# Side-chain replacements in a minibinder against a type 1 fimbrial protein

The target was a type 1 fimbrial protein from Pseudomonadota.

Target sequence: MKQFKIASAIALTLGLAIAGSASAQSSSGGTITFTGSVTDATCTVTGGTGTSGGTGNFSVALDQVDASVLSAAGVTANPKMFDVIIGGPGQGTCEDGKVASMSFLPSSIYIDAATGALSNALSGEATNTEIQLLDSTNAVIDLRMGAVAGMATIANNTATIPFTAQYLAVNGAATPGLVSTNVVYAVTYN

Starting binder sequence: QIKANKIYLLALIPGGDNKEGLEKFKKLFKKVIKEIKEENKDDDDFYDSQSFTDKDGNEETIDLDD

Here is the predicted structure of the unmutated complex.
């Protein structure tokens, strides 16, 4: 139960004799709360090959897989490559020679603490199935870690960072249905 | 105001003759892409088409206009 404490009255009346306590009221707005992630605005970030949706937010549709392929916990299937495009030709604010570093925020709500993969946001749909991300070397990205997942050097105002998404069976054999999930990302430059 | 940028991942594990599942998947895709279009503001390079392979190996393509 949230409860505001004591009625405001009497201590504040005594506070008039301590007019300096009015300074606490003059500074009343000191809290700034930021939510979400911030990508450096010098380069656009766009879904490339294997994606839809364009700049900022974009989607990847995996190839369909029969549930029989996802037959036991730990089985993976149907890797789908996709590109993230940093900048673009003629985007002078996206400076050549800088290194773009892409990471996935561990605060993303669908990260499964047991696996580091992305759980299904849809209830009543596919079960025992998650989406796993791989880096450009096909190494599994543990999304719990928040580490840099991909890097590329900007040339001609552009860099391309490739990833792969794939199915991961968890807890047992997968069941049929839709999968929808997402992950928050950030890009930094140095 | 700071907004979170996301990669959405969509998939279908079909059951049986999957015409019904594919129609549900197309609805999901269109819903997500419409949401992304609103979040991305005035993006002249917006791309609303996606291809994937069904369980039988056939290539499918969907977009907002399908």
């Amino acid at each position: 139960m949230k409860q505001f404490k004591i009625a405001s009255a009497i201590a504040l009346t005594l506070g008039l004799a301590i007019a300096g306590s009015a300074s606490a009221q003059s500074s009343s707005g000191g809290t700034i709360t930021f939510t979400g992630s911030v990508t450096d605005a010098t380069c656009t970030v766009t879904g490339g090959t294997g994606t839809s949706g364009g700049t900022g937010n974009f989607s990847v549709a995996l190839d369909q897989v029969d549930a029989s392929v996802l037959s036991a916990a730990g089985v993976t299937a149907n890797p789908k490559m996709f590109d993230v495009i940093i900048g673009g030709p003629g985007q002078g604010t996206c400076e050549d020679g800088k290194v773009a570093s892409m990471s996935f925020l561990p605060s993303s709500i669908y990260i499964d603490a047991a696996t580091g993969a992305l759980s299904n946001a849809l209830s009543g749909e596919a079960t025992n199935t998650e989406i796993q991300l791989l880096d450009s070397t096909n190494a599994v990205i543990d999304l719990r870690m928040g580490a840099v997942a991909g890097m590329a050097t900007i040339a001609n105002n552009t860099a391309t960072i490739p990833f792969t998404a794939q199915y991961l069976a968890v807890n047992g054999a997968a069941t049929p249905g839709l999968v929808s999930t997402n992950v928050v990302y950030a890009v930094t430059y140095n | 105001q700071i907004k979170a940028n996301k990669i959405y991942l969509l998939a279908l594990i079909p059951g049986g003759d999957n015409k019904e599942g594919l129609e549900k998947f197309k609805k999901l895709f269109k819903k997500v892409i419409k949401e992304i279009k609103e979040e991305n503001k005035d993006d002249d390079d917006f791309y609303d088409s996606q291809s994937f392979t069904d369980k039988d190996g056939n290539e499918e393509t969907i977009d907002l206009d399908d």

All structures and outcomes described here were computed, and none was measured.

Mutant 1. E39Q altered the binder's helix, where Glu39 lay against target Asn57. With E39Q, the binder was predicted to bind about as before, and the starting sequence remained the working design. Gln39 made the same contact, suggesting that the negative charge contributed little.

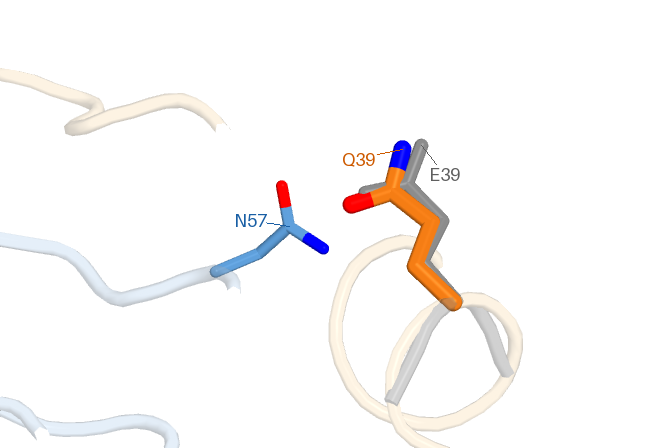
E39Q beside target Asn57, with the old side chain in gray, the new one in orange and target residues in blue. Only one of the repeated predictions is pictured each time, with dashes for its possible hydrogen bonds; a bond that most other predictions lack is treated as absent in the text.

Mutant 2. Y8F/Y47K replaced strand residue Tyr8, which rested on target Ser59 and Asn182, and loop residue Tyr47, whose backbone hydrogen-bonded to target Ser52 and Gly53. The variant was a better predicted binder and became the working design. Phe8 kept the tyrosine's contacts, while Lys47 hydrogen-bonded to the backbone of target Gly47 and Gly48. A flexible amine plausibly suited the carbonyls of this glycine-rich stretch, although the mutant did not separate the two replacements.

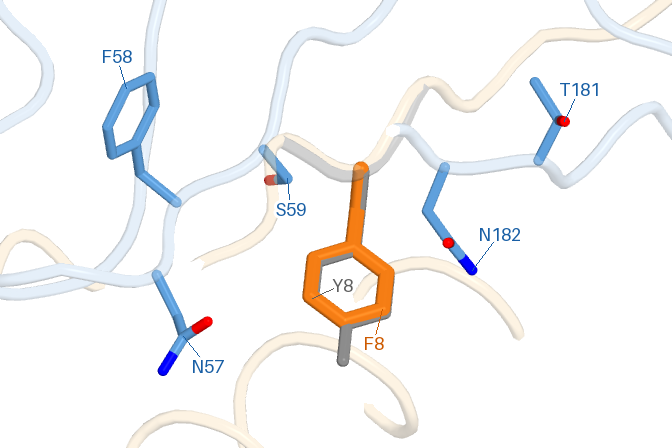
Y8F near target Phe58, Ser59 and Asn182.

Mutant 3. In K24V/D54V, the original Lys24 had formed a salt bridge with target Glu125 and touched Leu178, whereas Asp54 had only grazed target Gln64. The variant was expected to bind far worse than the working design and was discarded. Val24 retained only the Leu178 contact, and Val54 had no lasting partner. Loss of the salt bridge was a likely cause, but D54V may have contributed.

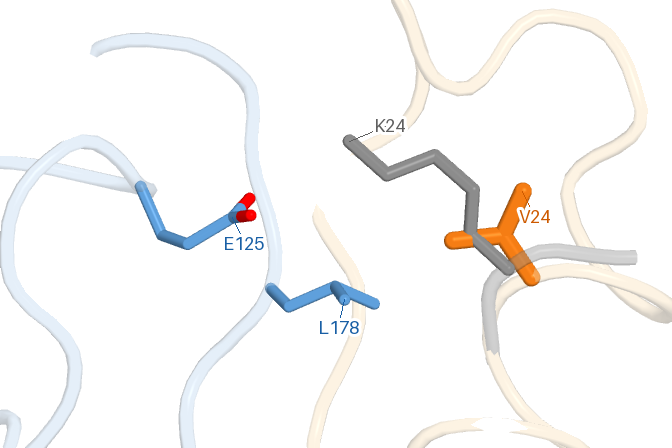
K24V with target Glu125 and Leu178.

Mutant 4. N5P changed the residue just before the binder's first strand, where Asn5 touched target Gly56 and Tyr185. The binder bearing N5P was modelled to adhere better than the working design, and the replacement was kept. Pro5 preserved these contacts and the backbone hydrogen bond to Tyr185. Because proline restricts backbone rotation, it may have steadied the entry to the strand.

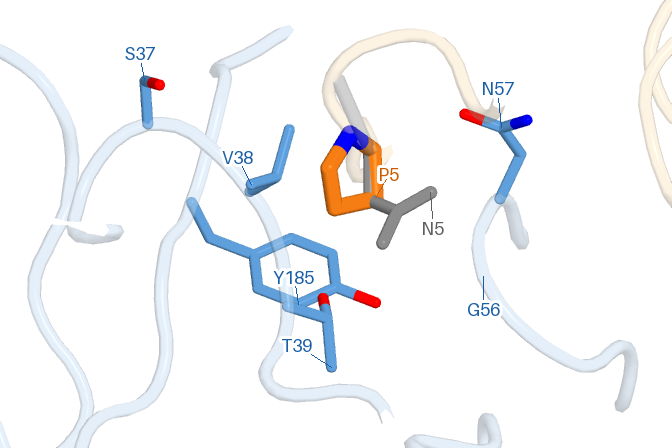
N5P near target Gly56, Asn57 and Tyr185.

Mutant 5. L9I/P14A replaced Leu9, which sat against target Leu62, Ile131 and Thr181, and Pro14, which brushed target Gln64, Val65, Asp66 and Pro176. With this pair, the binder was predicted to bind more avidly, and both replacements were carried forward. Ile9 still met Leu62 and Ile131, while Ala14 rested on Gln64 and formed backbone hydrogen bonds with target Val65 and Ala67. Alanine supplies the amide hydrogen that proline lacks, and isoleucine favors strands, so either could have reinforced the pairing.

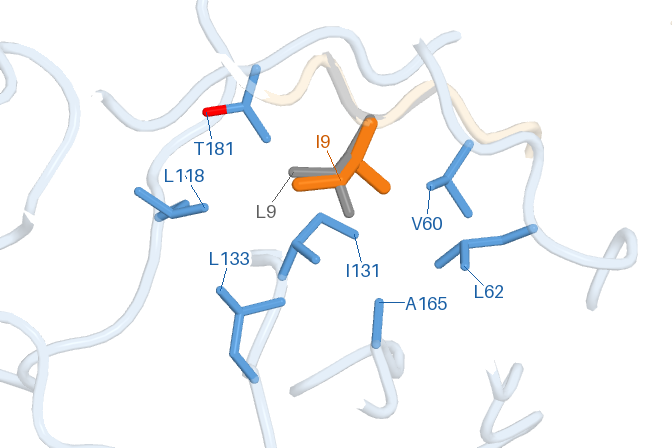
L9I among target Leu62, Ile131 and Thr181.

Mutant 6. I7Y/L64V altered Ile7, nestled among target Phe58, Phe82, Phe104 and Tyr185, and binder Leu64, which touched target Ser52. The variant was computed to be a far worse binder than the working design and was dropped. Tyr7 additionally reached target Val84, Met102 and Val183, while Val64 lost hold of Ser52. Placing a bulky, hydroxyl-bearing ring in a hydrophobic pocket may have been costly despite the added contacts, as may the shortening at position 64.

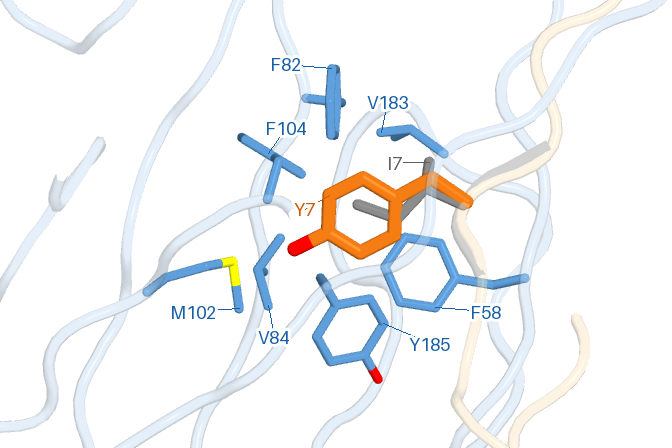
I7Y among target Phe58, Phe82, Val84, Met102, Phe104 and Tyr185.

Mutant 7. F29Y/L64A replaced helix residue Phe29, which lay across target Ser59, Val60 and Ala61, and Leu64, the neighbor of target Ser52. The variant probably bound worse, according to the prediction, and was not retained. Tyr29 exchanged its packing for a hydrogen bond to Ser52, and Ala64 made no persistent contact. The new bond apparently did not repay the packing lost at one or both positions.

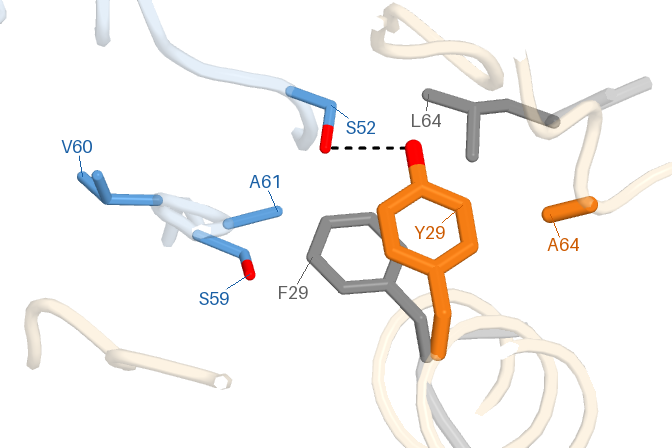
F29Y/L64A with target Ser52, Ser59, Val60 and Ala61.

Mutant 8. I2V/L10F changed Ile2, which had no stable target contact, and Leu10, which touched target Ser180 and paired with the backbone of Val60 and Leu62. The binder bearing both was predicted to adhere far less well than the working design, which was retained. Val2 stayed unengaged, and Phe10 added a contact with target Ser59, while binder Phe25 lost target Ala61. The ring may have crowded the nearby helix, although its effect was not isolated.

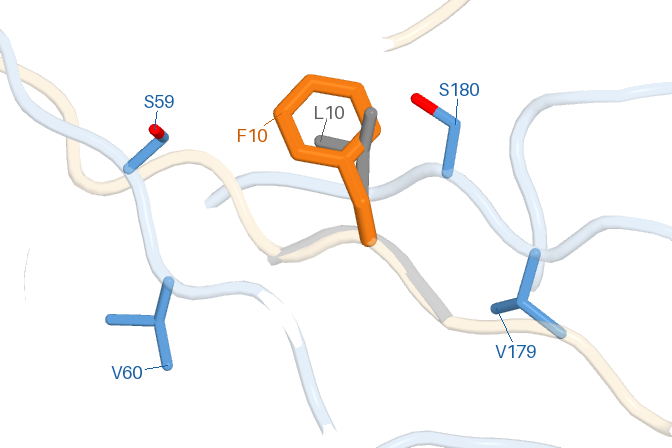
L10F near target Ser59, Val60 and Ser180.

Mutant 9. A14L enlarged Ala14, which touched target Gln64 and paired with the backbone of Val65 and Ala67. With A14L, the binder was expected to bind much less avidly, so alanine was kept. Leu14 had the same partners, but binder Asn18 lost its hydrogen bond to target Gln64, as did binder Asn40 to target Asn57. The bulkier side chain may have disturbed its surroundings.

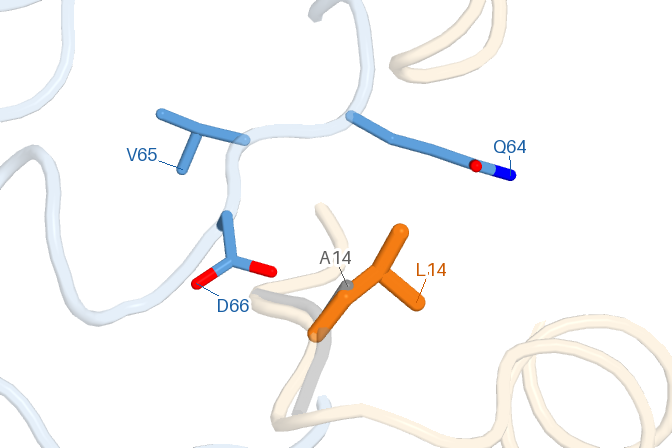
A14L beside target Gln64, Val65 and Asp66.

Mutant 10. L64S changed only binder Leu64, which leaned on target Ser52. The variant was a far worse predicted binder than the working design and was set aside. Ser64, like valine and alanine before it, failed to maintain a target contact. Leucine's reach therefore seemed important for holding this target loop, and its loss could have contributed to the outcomes of mutants 6 and 7.

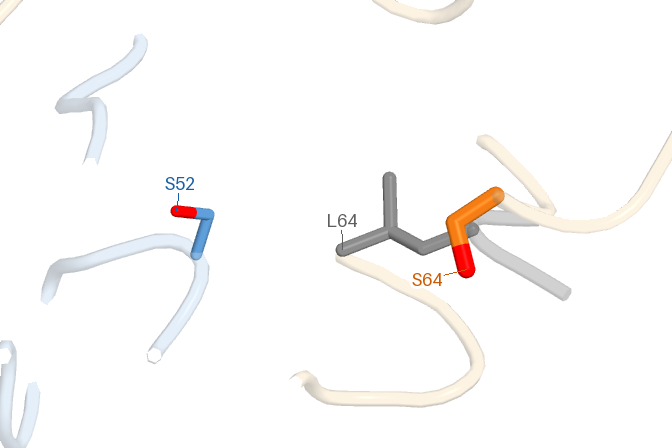
L64S with target Ser52.

Mutant 11. F8Y restored the starting residue in place of Phe8, which lay against target Ser59 and Asn182. The variant bound worse in the calculation, and Phe8 stayed. Tyr8 made the same contacts, which left the difference unexplained locally, although binder Phe29 shifted from target Ser59 and Ala61 to Ser52. The reversion indicated that phenylalanine was favored in its own right.

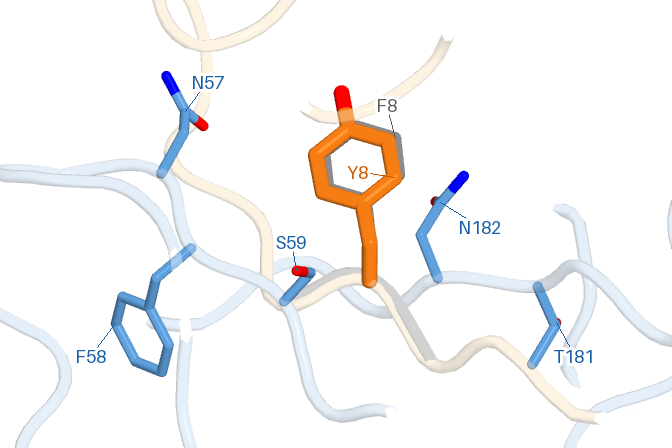
F8Y near target Phe58, Ser59 and Asn182.

Mutant 12. F8Y/L10F replaced both Phe8, next to target Ser59 and Asn182, and Leu10, next to target Ser180. The binder bearing the pair was modelled to adhere far worse than the working design and was rejected. Tyr8 and Phe10 kept the earlier contacts, and both rings now touched Ser59. The decline exceeded that for F8Y alone, consistent with crowding by Phe10 on this face of the strand.

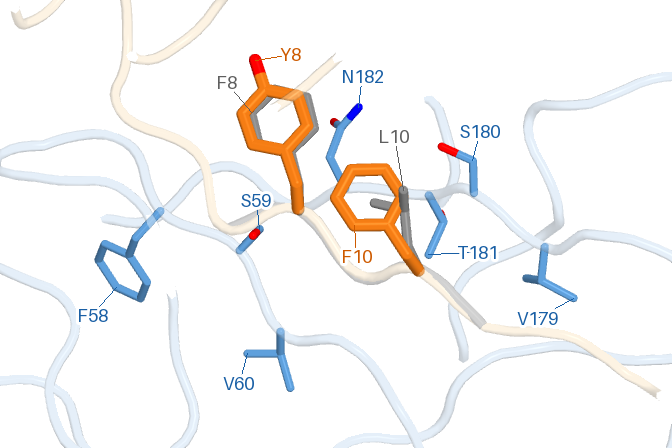
F8Y/L10F with target Ser59, Val60, Ser180 and Asn182.

Mutant 13. K6E/F52Y altered Lys6, which ran along target Asn182, Val183 and Val184, and binder Phe52, which skimmed target Ala61 through Gln64. With these replacements, the binder was predicted to bind less avidly, and neither was adopted. Glu6 lost Asn182, Tyr52 settled against Gln64, and binder Ile7 lost target Phe82 and Phe104. Looser seating of the strand was a possible reason, attributable to either replacement.

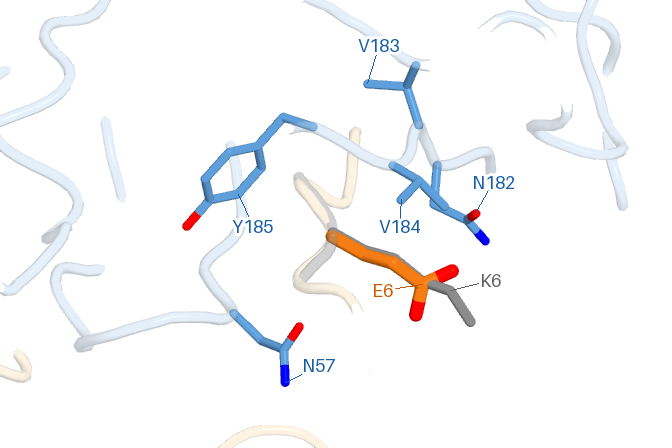
K6E near target Asn57, Asn182, Val183 and Val184.

Mutant 14. K55L replaced loop residue Lys55, which touched target Gln64 and hydrogen-bonded to it through the backbone. The variant was computed to be about as good a binder as the working design, which was left unchanged. Leu55 kept the hydrogen bond and lay against target Val65 and Asp66 instead. An interaction made by the backbone presumably depended little on the side chain.

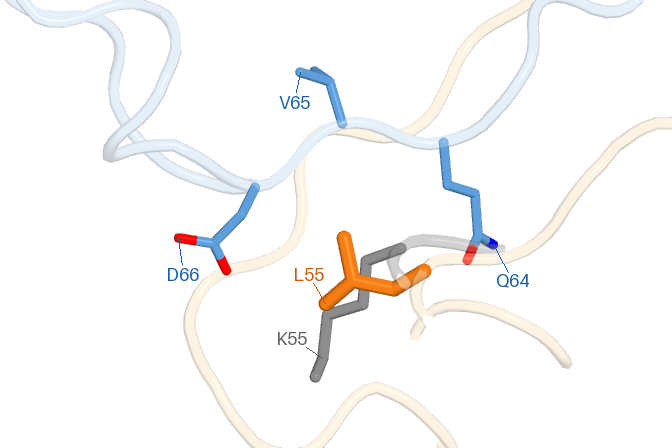
K55L beside target Gln64, Val65 and Asp66.

Mutant 15. A11Q/V32A changed Ala11, tucked against target Leu62, Tyr167 and Val179, and Val32, which scarcely reached target Ser59. The variant was expected to bind far worse and was not carried forward. Gln11 kept its backbone pairing with Val179 but packed only against Leu62 and Tyr167, and Ala32 was disengaged. A longer, polar side chain probably fitted this hydrophobic site poorly, though V32A could also have weakened the helix's packing.

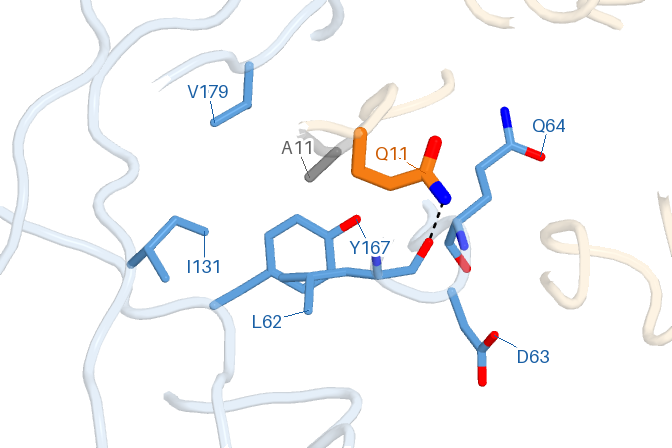
A11Q among target Leu62, Tyr167 and Val179.

Mutant 16. A4I/L12P replaced Ala4, in glancing contact with target Asn57 and Val184, and Leu12, which rested on target Gln64 and Leu178. The binder bearing both was predicted to adhere less well, so the working design stood. Ile4 packed against Val184, while Pro12 lost Leu178 but kept backbone hydrogen bonds to target Val65 and Tyr167. Lost hydrophobic contact or strain from proline within the strand was plausible, but the replacements were not tested separately.

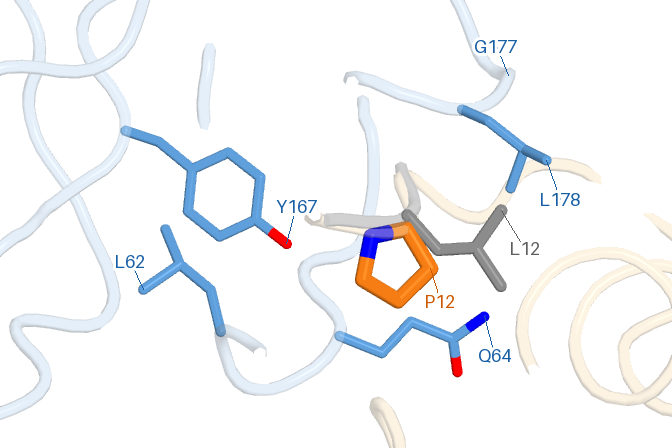
L12P near target Gln64, Tyr167 and Leu178.

Mutant 17. K6R/L10R substituted arginine for Lys6, alongside target Asn182 to Val184, and for Leu10, against target Ser180. With K6R/L10R, the binder was computed to bind far less avidly than the working design and was discarded. Both arginines kept their predecessors' partners, so the contacts did not explain the decline. One possibility was that position 10 tolerated a long, charged side chain as poorly as it appeared to tolerate a ring.

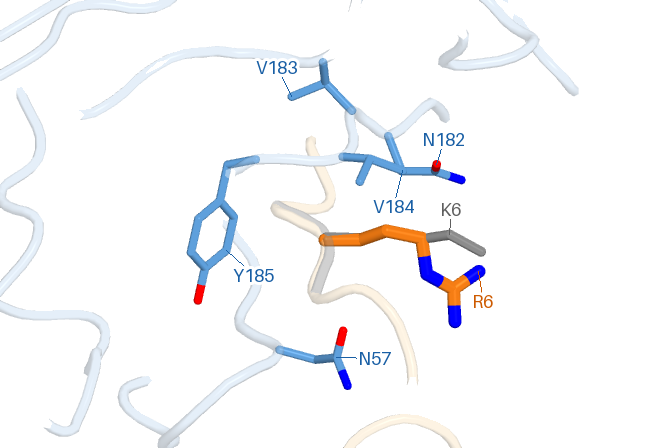
K6R near target Asn57, Asn182, Val183 and Val184.

The best design overall was mutant 5, which carried N5P/Y8F/L9I/P14A/Y47K. It was predicted to bind far better than the starting binder, with a confidently modelled interface.

Final binder sequence: QIKAPKIFILALIAGGDNKEGLEKFKKLFKKVIKEIKEENKDDDDFKDSQSFTDKDGNEETIDLDD

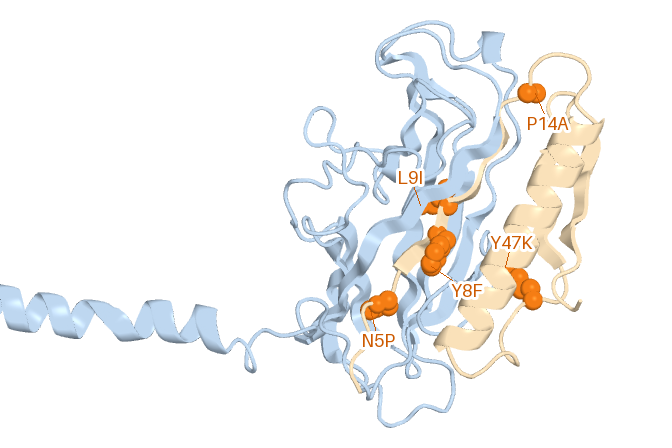
The final complex, with the target in pale blue, the binder in pale orange and side chains that differ from the start as orange spheres.

The predictions favored a binder whose strand, residues 6 to 13, paired through its backbone with target Phe58 to Val65 on one side and Gly177 to Val183 on the other. On one face, binder Ile7, Ile9, the small Ala11 and Ile13 filled hydrophobic sites lined by target Phe58, Phe104, Leu62, Ile131 and Tyr167. On the opposite face, phenylalanine was preferred to tyrosine at position 8, alongside leucines at 10 and 12. The strand was best flanked by proline at 5 and alanine at 14. Further support came from binder Lys24 opposite target Glu125, binder Phe29 over target Ser59 to Ala61, and binder Lys47 and Leu64 at the target loop around Ser52. Binder positions 39 and 55 tolerated the uncharged replacements tried.

Single replacements argued against a bulky residue at 14, a small polar one at 64 and a ring hydroxyl at 8. Less certainly, because they were made in pairs, the predictions also disfavored tyrosine at 7 or 29, phenylalanine or arginine at 10, glutamine at 11, proline at 12, glutamate at 6 and loss of the positive charge at 24.